Researcher: A glycine in a loop just past a helix sits at the heart of this site on a DUF2492 family protein. The binder is an antibody Fv, numbered sequentially along each chain, VH and VL.

Target: MSSIHGHEVLQMMLASGESFTTEQLISTIEARFGSAARFHTCSAENMTASMLVQFLSERGKFIPHDTGFTTSASKICQH

Starting binder: VH: QVQLVQSGAEVKKPGASVKVSCKAFGYTFTSHVIHWVRQAPGQGLEWVGWINPRDGRTNYAQKFQGRVTMTRDTSISTAYMELSRLRSDDTAVYYCARLRPPLLALDIWGQGTMVTVSS VL: DIQMTQSPSSVSASVGDRVTIACRASESVSSNLNWYQQRPGKAPQLLIYAASNLQSGVPSRFSGSGSGTDFTLTINSLQPEDFATYYCQQVRYLPFTFGGGTKLEIK

Structure prediction before any mutation:
């Protein structure tokens, strides 16, 4: 699979139990999926990790928490 | 060296509570989520839940919801798991373990705490 | 909850043998699958993370493979110290769940 759905990133955040800054999340995504990985959602494709994080932020997928953000199961489009 | 050191063995009667401690050494305690896993004698591993020491957030397996409470004291780098209304099938070794991001794995385990519940 | 099924539940083998242990998830966990070794009387130790990555300090005779629902742990050239129980664990969805374990006995 050459492109990774943004759901995978949200699921990773949920499973980790962590709170992320933007920089930390980008680093985590690149470590998990590779720095050359590309991402998509229902409405966007061919995104880098940085572009995906911005996209998800603009779509309200993150919940402010501590000095960063988390996500919740209700923010994931589909199961 | 990085390690998790747990409190000693406990013997309890049915209906009592037990509180197991897990002290972290050699790393920043608040940097990793702590998981609790138990193992009944001769049986496999069963996930109990996790606590994030930075903010105290928890997640418990449904089986333990309402009976387990996980807490921490960041001033002494220690996580706790308390299990109430004990019954004989709660007899197990209870482990704490550190979750390593970003490729999630339990990379450091405590030595285990035997909890025996007997009538 | 995702059920993790390990097979076989036990296996006997000789030093030098190649042993393969299987783990099956009830639904896809992608590559979010870890392997642990537990020697008698000891805490589990991480062997393999993310299906195929060797934890630091683990001998190269251990390897993991698979993705989705079907995973294997392979031990090439079995050694006496490999007498232990092996567990898989999925880490894609909470609650994290373990396989039932595979006890490896040395003949």
């Amino acid at each position: 699979m050459s492109s990774i759905h943004g759901h995978e990133v949200l699921q990773m955040m949920l499973a980790s139990g962590e709170s992320f800054t933007t920089e930390q999340l980008i680093s985590t995504i690149e470590a998990r999926f590779g720095s050359a990985a590309r991402f998509h959602t229902c409405s966007a494709e061919n995104m880098t990790a940085s572009m995906l994080v911005q996209f998800l932020s603009e779509r309200g997928k993150f919940i402010p928490h501590d000095t960063g953000f988390t996500t919740s199961a209700s923010k994931i489009c589909q199961h | 060296q990085v390690q998790l050191v747990q409190s000693g063995a406990e013997v309890k009667k049915p209906g009592a509570s037990v509180k197991v401690s897990c002290k972290a050494f050699g790393y920043t305690f608040t940097s990793h989520v702590i998981h609790w896993v138990r193992q009944a004698p001769g049986q496999g591993l069963e996930w109990v839940g996790w606590i994030n020491p930075r903010d105290g957030r928890t997640n418990y397996a449904q089986k333990f919801q309402g009976r387990v409470t996980m807490t921490r004291d960041t001033s002494i780098s220690t996580a706790y798991m308390e299990l109430s209304r004990l019954r004989s099938d709660d007899t197990a070794v209870y482990y704490c373990a550190r979750l390593r991001p970003p490729l999630l794995a339990l990379d450091i385990w405590g030595q285990g705490t035997m909890v025996t519940v007997s009538s | 909850d995702i059920q993790m099924t390990q097979s076989p539940s036990s296996v006997s083998a000789s030093v030098g043998d190649r042993v393969t242990i299987a783990c099956r998830a009830s639904e896809s966990v992608s590559s979010n699958l870890n392997w642990y070794q537990q020697r008698p009387g000891k805490a589990p130790q991480l062997l393999i993370y993310a299906a195929s990555n060797l934890q630091s300090g683990v001998p190269s005779r251990f390897s993991g493979s698979g993705s989705g629902t079907d995973f294997t742990l392979t031990i090439n050239s079995l050694q006496p110290e490999d007498f232990a129980t092996y567990y898989c664990q999925q880490v894609r969805y909470l609650p994290f769940t373990f396989g039932g374990g595979t006890k490896l006995e040395i003949k």

Modeller: Every structure and binding effect here is computed, not measured.

Researcher: VH Arg57 hydrogen-bonds to the target's Gly17 backbone and rests against His65. VH Pro101 touches target Glu18, and VH Leu104 touches Ala15 and Ser16. Is the variant with VH Arg57→Ser, Pro101→Lys and Leu104→Thr better, worse or the same as the start?

Modeller: Far worse, by prediction. No reliable pose emerges, and the three mutations' effects cannot be separated.

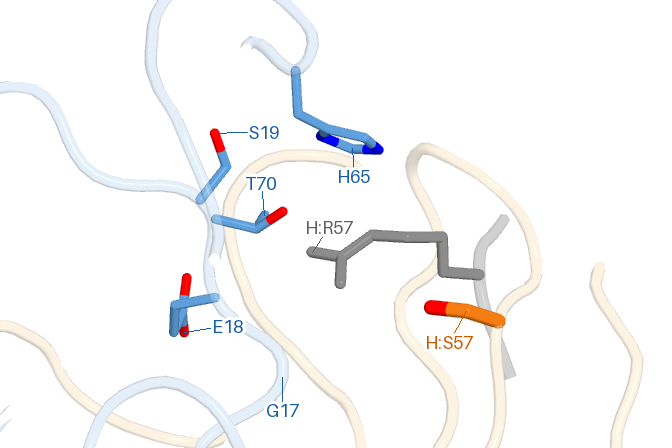
VH Arg57→Ser, with the old side chain gray, the new one orange, and target residues including Gly17 and His65 blue. Dashes in these pictures mark polar contacts in a single prediction; the text goes by what most predictions agree on, which may be fewer bonds.

Researcher: Does VH Arg57→Tyr alone, at that Gly17 and His65 contact, give better affinity than the start?

Modeller: No, far poorer predicted affinity. Its placement is uncertain, but tyrosine's large, rigid ring may fit badly beside the target loop.

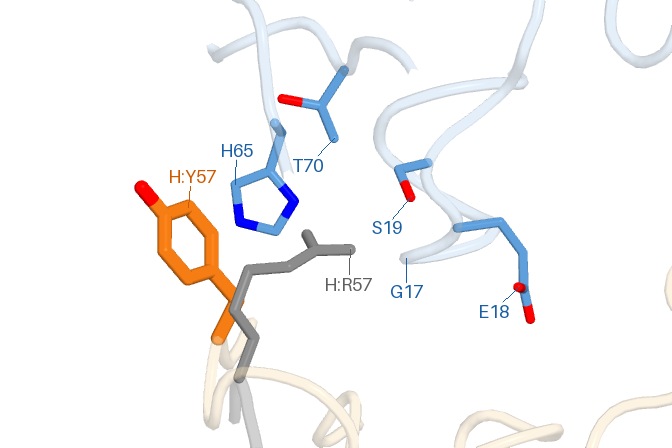
VH Arg57→Tyr near target Gly17 and His65.

Researcher: VH Asp55 lies against target His65 and hydrogen-bonds to it. What does Asp55→Ser do to affinity?

Modeller: It reduces predicted affinity, so the start remains the current lead. There is no dependable pose, though the shorter, uncharged serine may partner histidine less well.

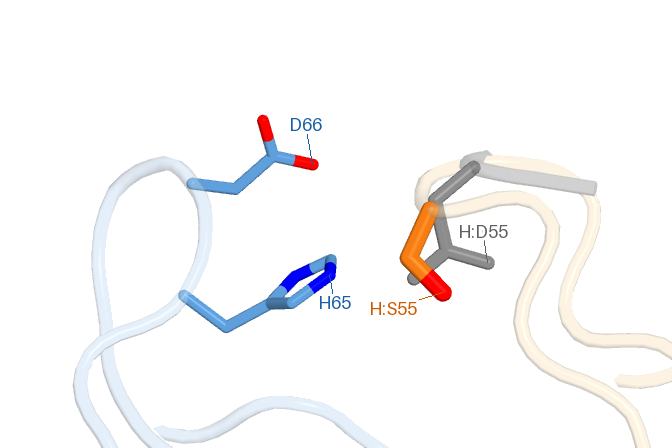
VH Asp55→Ser near target His65 and Asp66.

Researcher: VH Trp50 covers target Gly17, and VL Arg92 forms a salt bridge with target Glu8. Is VH Trp50→Tyr with VL Arg92→Tyr better, worse or the same?

Modeller: Better in the predictions, and it becomes the current lead. VH Tyr50 still covers Gly17, while VL Tyr92 lies against Glu8. The salt bridge appears dispensable, but neither mutation can take the credit alone.

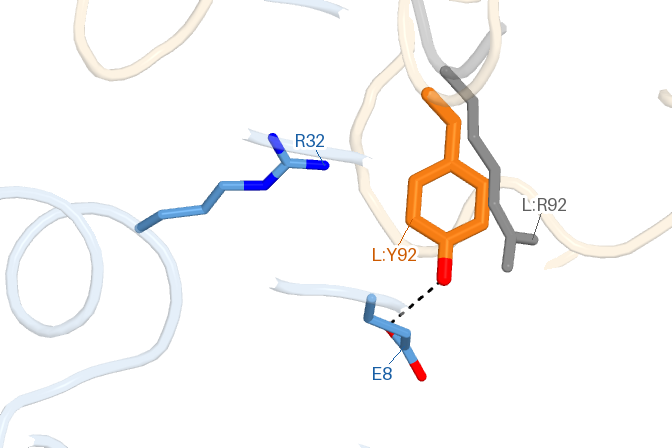
VL Arg92→Tyr near target Glu8 and Arg32.

Researcher: VL Phe96 sits against target Ala15. Does Phe96→Lys give better affinity than the current lead?

Modeller: No, poorer modelled affinity. Lysine still touches Ala15 and adds a hydrogen bond to its backbone. Contacts appear elsewhere with target Met12, Leu14 and Glu18, while VH Pro102 leaves target Ala31. Burying a charge beside alanine's methyl group probably costs more than those additions repay.

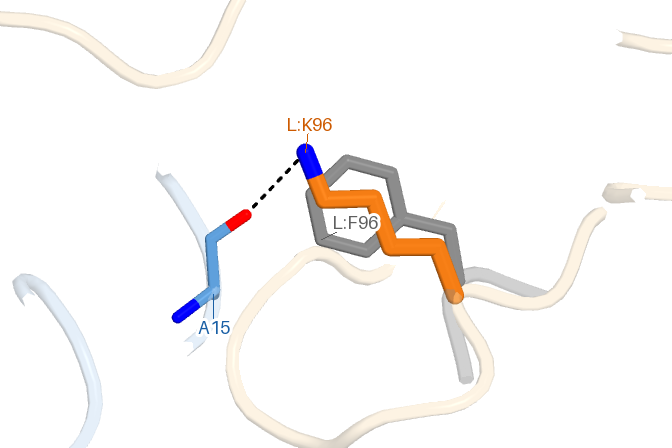
VL Phe96→Lys near target Ala15.

Researcher: VH Leu104 touches target Ala15 and Ser16, and VL Leu94 also meets Ala15. What do VH Leu104→His and VL Leu94→Val do together?

Modeller: They sharply reduce predicted affinity and leave no trustworthy pose. Making one leucine polar and shortening the other may spoil the nonpolar cover over Ala15, though either could be responsible.

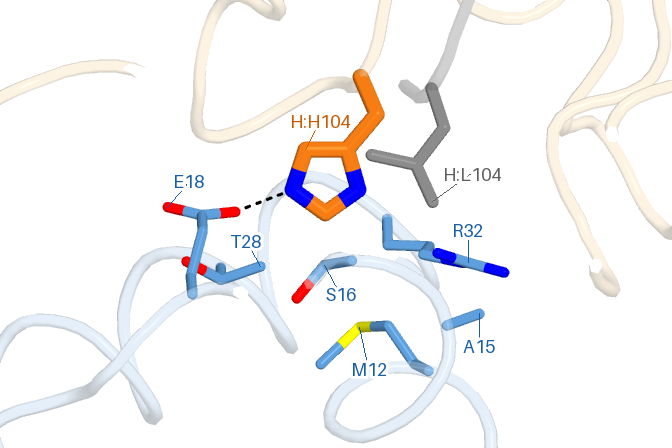
VH Leu104→His near target Met12, Ala15, Ser16 and Arg32.

Researcher: VH Tyr50 lies over target Gly17. Is the Tyr50→Leu variant better, worse or the same?

Modeller: Far worse, as computed, with the pose unresolved. Glycine leaves its backbone exposed, and a flat ring such as tyrosine or tryptophan probably covers it better than branched leucine does.

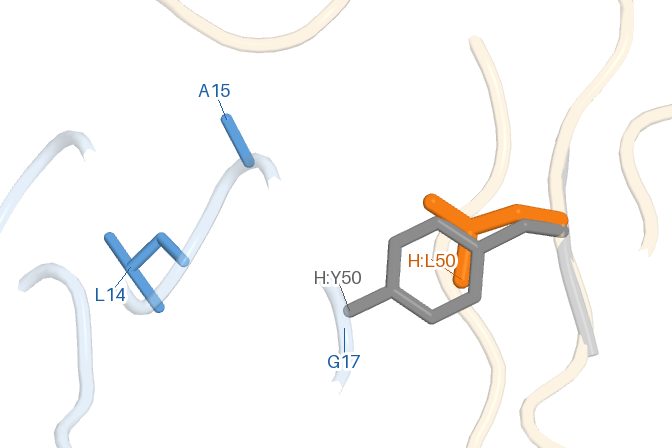
VH Tyr50→Leu, laid onto the earlier design's pose, near target Leu14, Ala15 and Gly17.

Researcher: Does restoring the original ring over target Gly17 with VH Tyr50→Trp, plus VH Asp55→Ser at the His65 hydrogen bond, give better affinity?

Modeller: No, far poorer predicted affinity, and no clear pose. That agrees with the earlier loss from serine alone, although the reversion may also contribute.

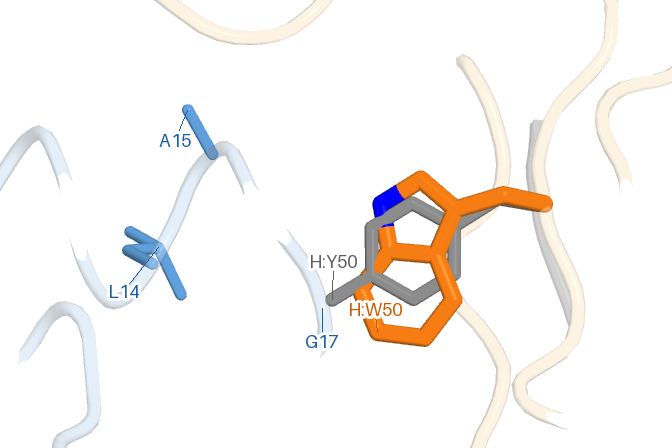
VH Tyr50→Trp near target Leu14, Ala15 and Gly17.

Researcher: VH Arg54 grazes target Asp66, VH Pro101 touches target Glu18, and VH Leu106 has no consistent target contact. What do Arg54→Lys, Pro101→Val and Leu106→Phe do to affinity?

Modeller: They greatly raise predicted affinity, and all three enter the current lead. Val101 reaches target Ser16 as well as Glu18, Lys54 only brushes target Asp66 and Thr67, and Phe106 still lacks a steady contact.

The backbones of VH Pro102 and Leu103 now hydrogen-bond to target Arg32, and VH Leu104 takes over from Leu103 in packing against it. This loop, CDR-H3, may settle so that its carbonyls face the positive arginine, but no single mutation is isolated as the cause.

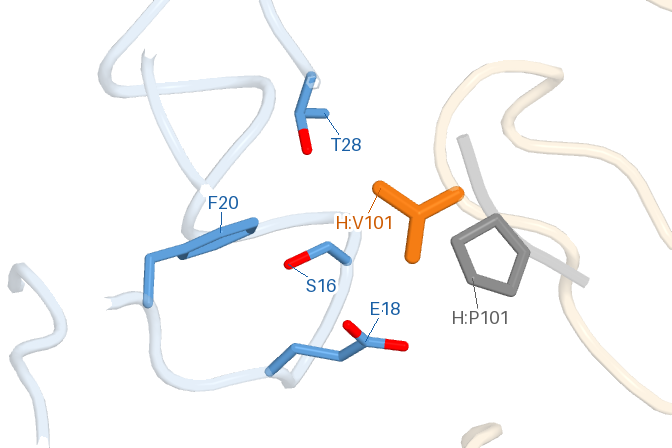
VH Pro101→Val near target Ser16, Glu18, Phe20 and Thr28.

Researcher: VH Arg57 still hydrogen-bonds to the target's Gly17 backbone. Is Arg57→His better, worse or the same?

Modeller: About the same in prediction, so arginine stays. Histidine only skims Gly17, suggesting that this bond is not essential in the current lead.

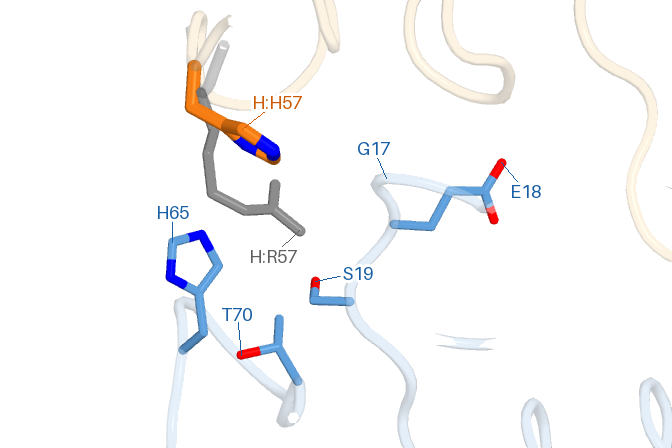
VH Arg57→His near target Gly17 and His65.

Researcher: Does that same VH Arg57→His, with VL Leu94→Trp at the contact with target Ala15, give better affinity?

Modeller: No, far poorer computed affinity, with no credible pose. Since histidine alone is tolerated, suspicion falls on tryptophan, which is probably too bulky beside Ala15.

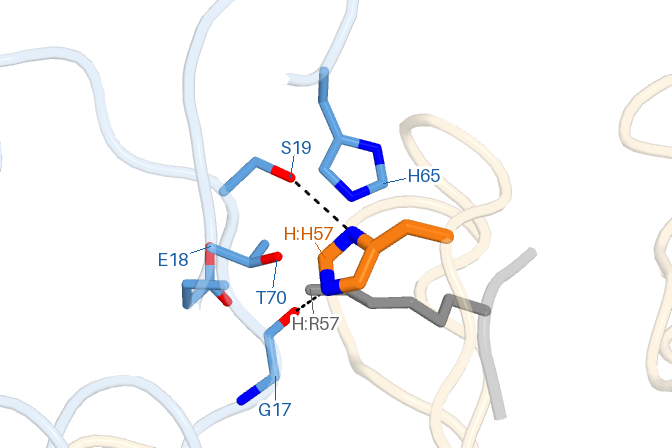
VH Arg57→His in the paired variant, near target Gly17 and His65.

Researcher: VH Asn52 hydrogen-bonds to the target's Gly17 backbone. VL Asn32 hydrogen-bonds to target Arg32, which VL Ala50 scarcely reaches. What do VH Asn52→Ser, VL Asn32→Tyr and VL Ala50→Tyr do?

Modeller: They leave predicted affinity about level and are not kept. VL Tyr32 hydrogen-bonds to the target's Glu8 backbone and meets Met12 and Arg32, while VL Tyr50 lies against target Arg32 and Phe33. Hydrogen bonds also form elsewhere to target Ser19 and Glu8. However, VH Ser52 hardly reaches Gly17, and VH Asp55 and VL Leu94 lose their packing against His65 and Ala15, respectively. Gains and losses plausibly cancel.

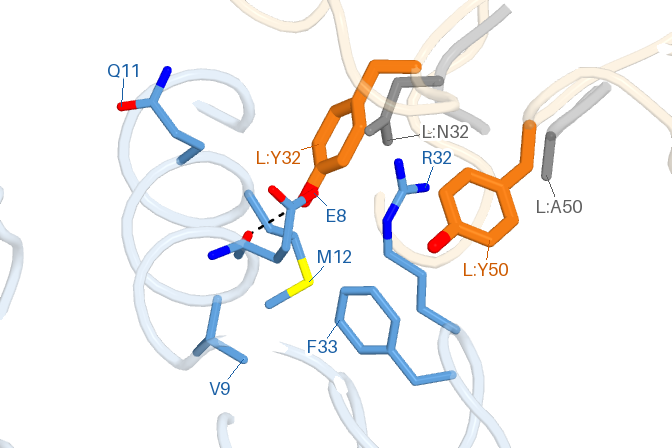
VL Asn32→Tyr and Ala50→Tyr near target Glu8, Met12, Arg32 and Phe33.

Researcher: VL Tyr93 rests on target Gln11. Is Tyr93→His better, worse or the same?

Modeller: About the same, as modelled, so tyrosine stays. Histidine makes only glancing contact with Gln11, and VL Tyr92 loses its packing against target Glu8. These contacts seem to contribute little.

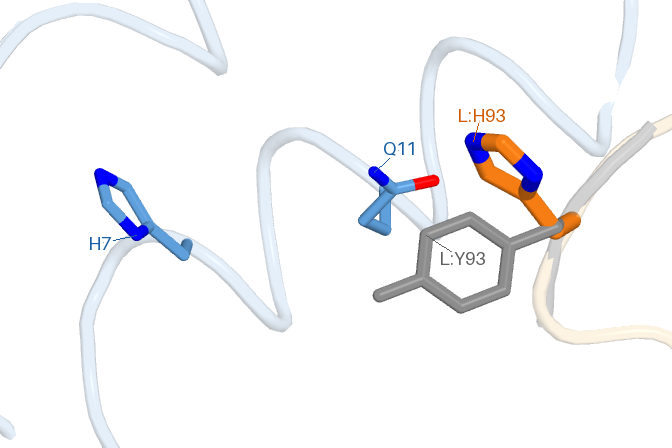
VL Tyr93→His near target His7 and Gln11.

Researcher: VH Arg100 has no persistent target contact. Does Arg100→Asn give better affinity?

Modeller: Yes, better predicted affinity, and it joins the current lead. Asparagine has no persistent contact either, and the only addition is VH Asp55 approaching the like-charged target Asp66. The contacts do not explain the gain, though an effect on loop shape or charge is possible.

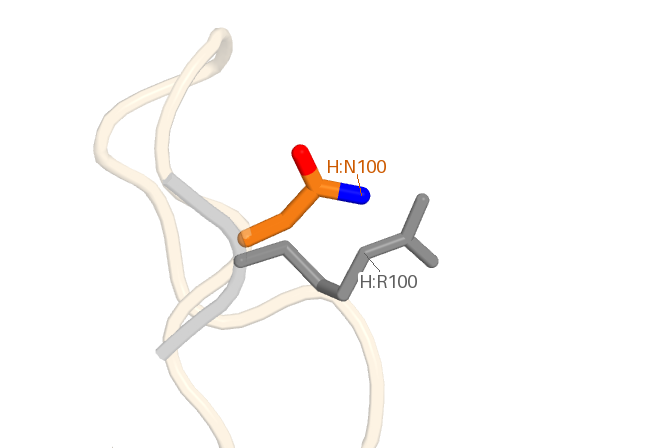
VH Arg100→Asn, with no target residue close enough to draw.

Researcher: VL Phe96 still sits against target Ala15. What does Phe96→Trp do to affinity?

Modeller: It reduces expected affinity, so phenylalanine stays. Tryptophan keeps the Ala15 contact, and VH Tyr50 gains a hydrogen bond to the target's Leu14 backbone. The contacts show no obvious penalty, but the larger ring may crowd its neighbours.

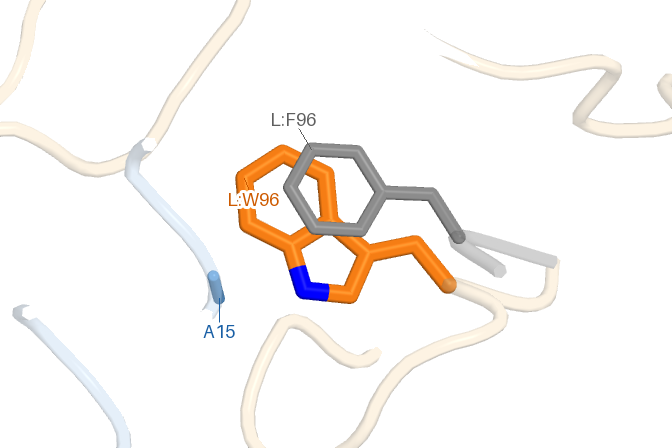
VL Phe96→Trp near target Ala15.

Researcher: Which design is best overall?

Modeller: The one carrying VH Trp50→Tyr, Arg54→Lys, Arg100→Asn, Pro101→Val and Leu106→Phe, with VL Arg92→Tyr. It is predicted to bind far better than the start, and its interface is modelled with confidence.

Final binder: VH: QVQLVQSGAEVKKPGASVKVSCKAFGYTFTSHVIHWVRQAPGQGLEWVGYINPKDGRTNYAQKFQGRVTMTRDTSISTAYMELSRLRSDDTAVYYCARLNVPLLAFDIWGQGTMVTVSS VL: DIQMTQSPSSVSASVGDRVTIACRASESVSSNLNWYQQRPGKAPQLLIYAASNLQSGVPSRFSGSGSGTDFTLTINSLQPEDFATYYCQQVYYLPFTFGGGTKLEIK

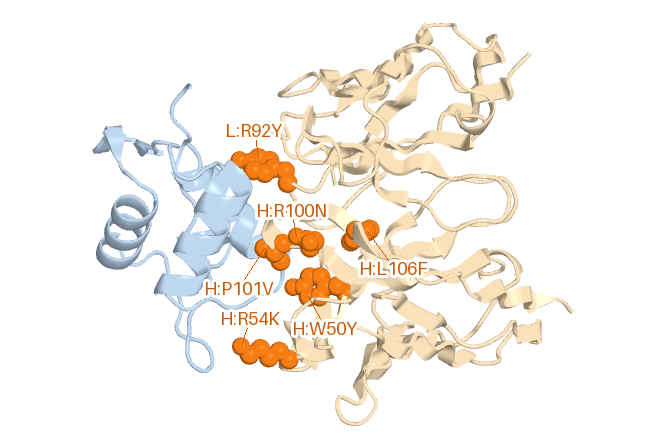
The final complex, with the target pale blue, the binder pale orange, and side chains that differ from the start as orange spheres.

Researcher: What does this target want from a binder?

Modeller: Around target Gly17, the predictions favor an aromatic ring at VH 50, with VH Asn52 and Arg57 bonding to the exposed backbone and VH Asp55 beside target His65. Histidine is tolerated at VH 57. Around target Ala15, they favor nonpolar side chains of the existing size: VH Leu104, VL Leu94 and VL Phe96. They also favor a CDR-H3 with Asn100, Val101 against target Ser16 and Glu18, and backbone hydrogen bonds to target Arg32.

They disfavor leucine at VH 50, serine at VH 55, tyrosine at VH 57, lysine or tryptophan at VL 96, and probably tryptophan at VL 94. Extra contacts alone do not reliably improve predicted binding, especially when they come with charge or bulk beside Ala15.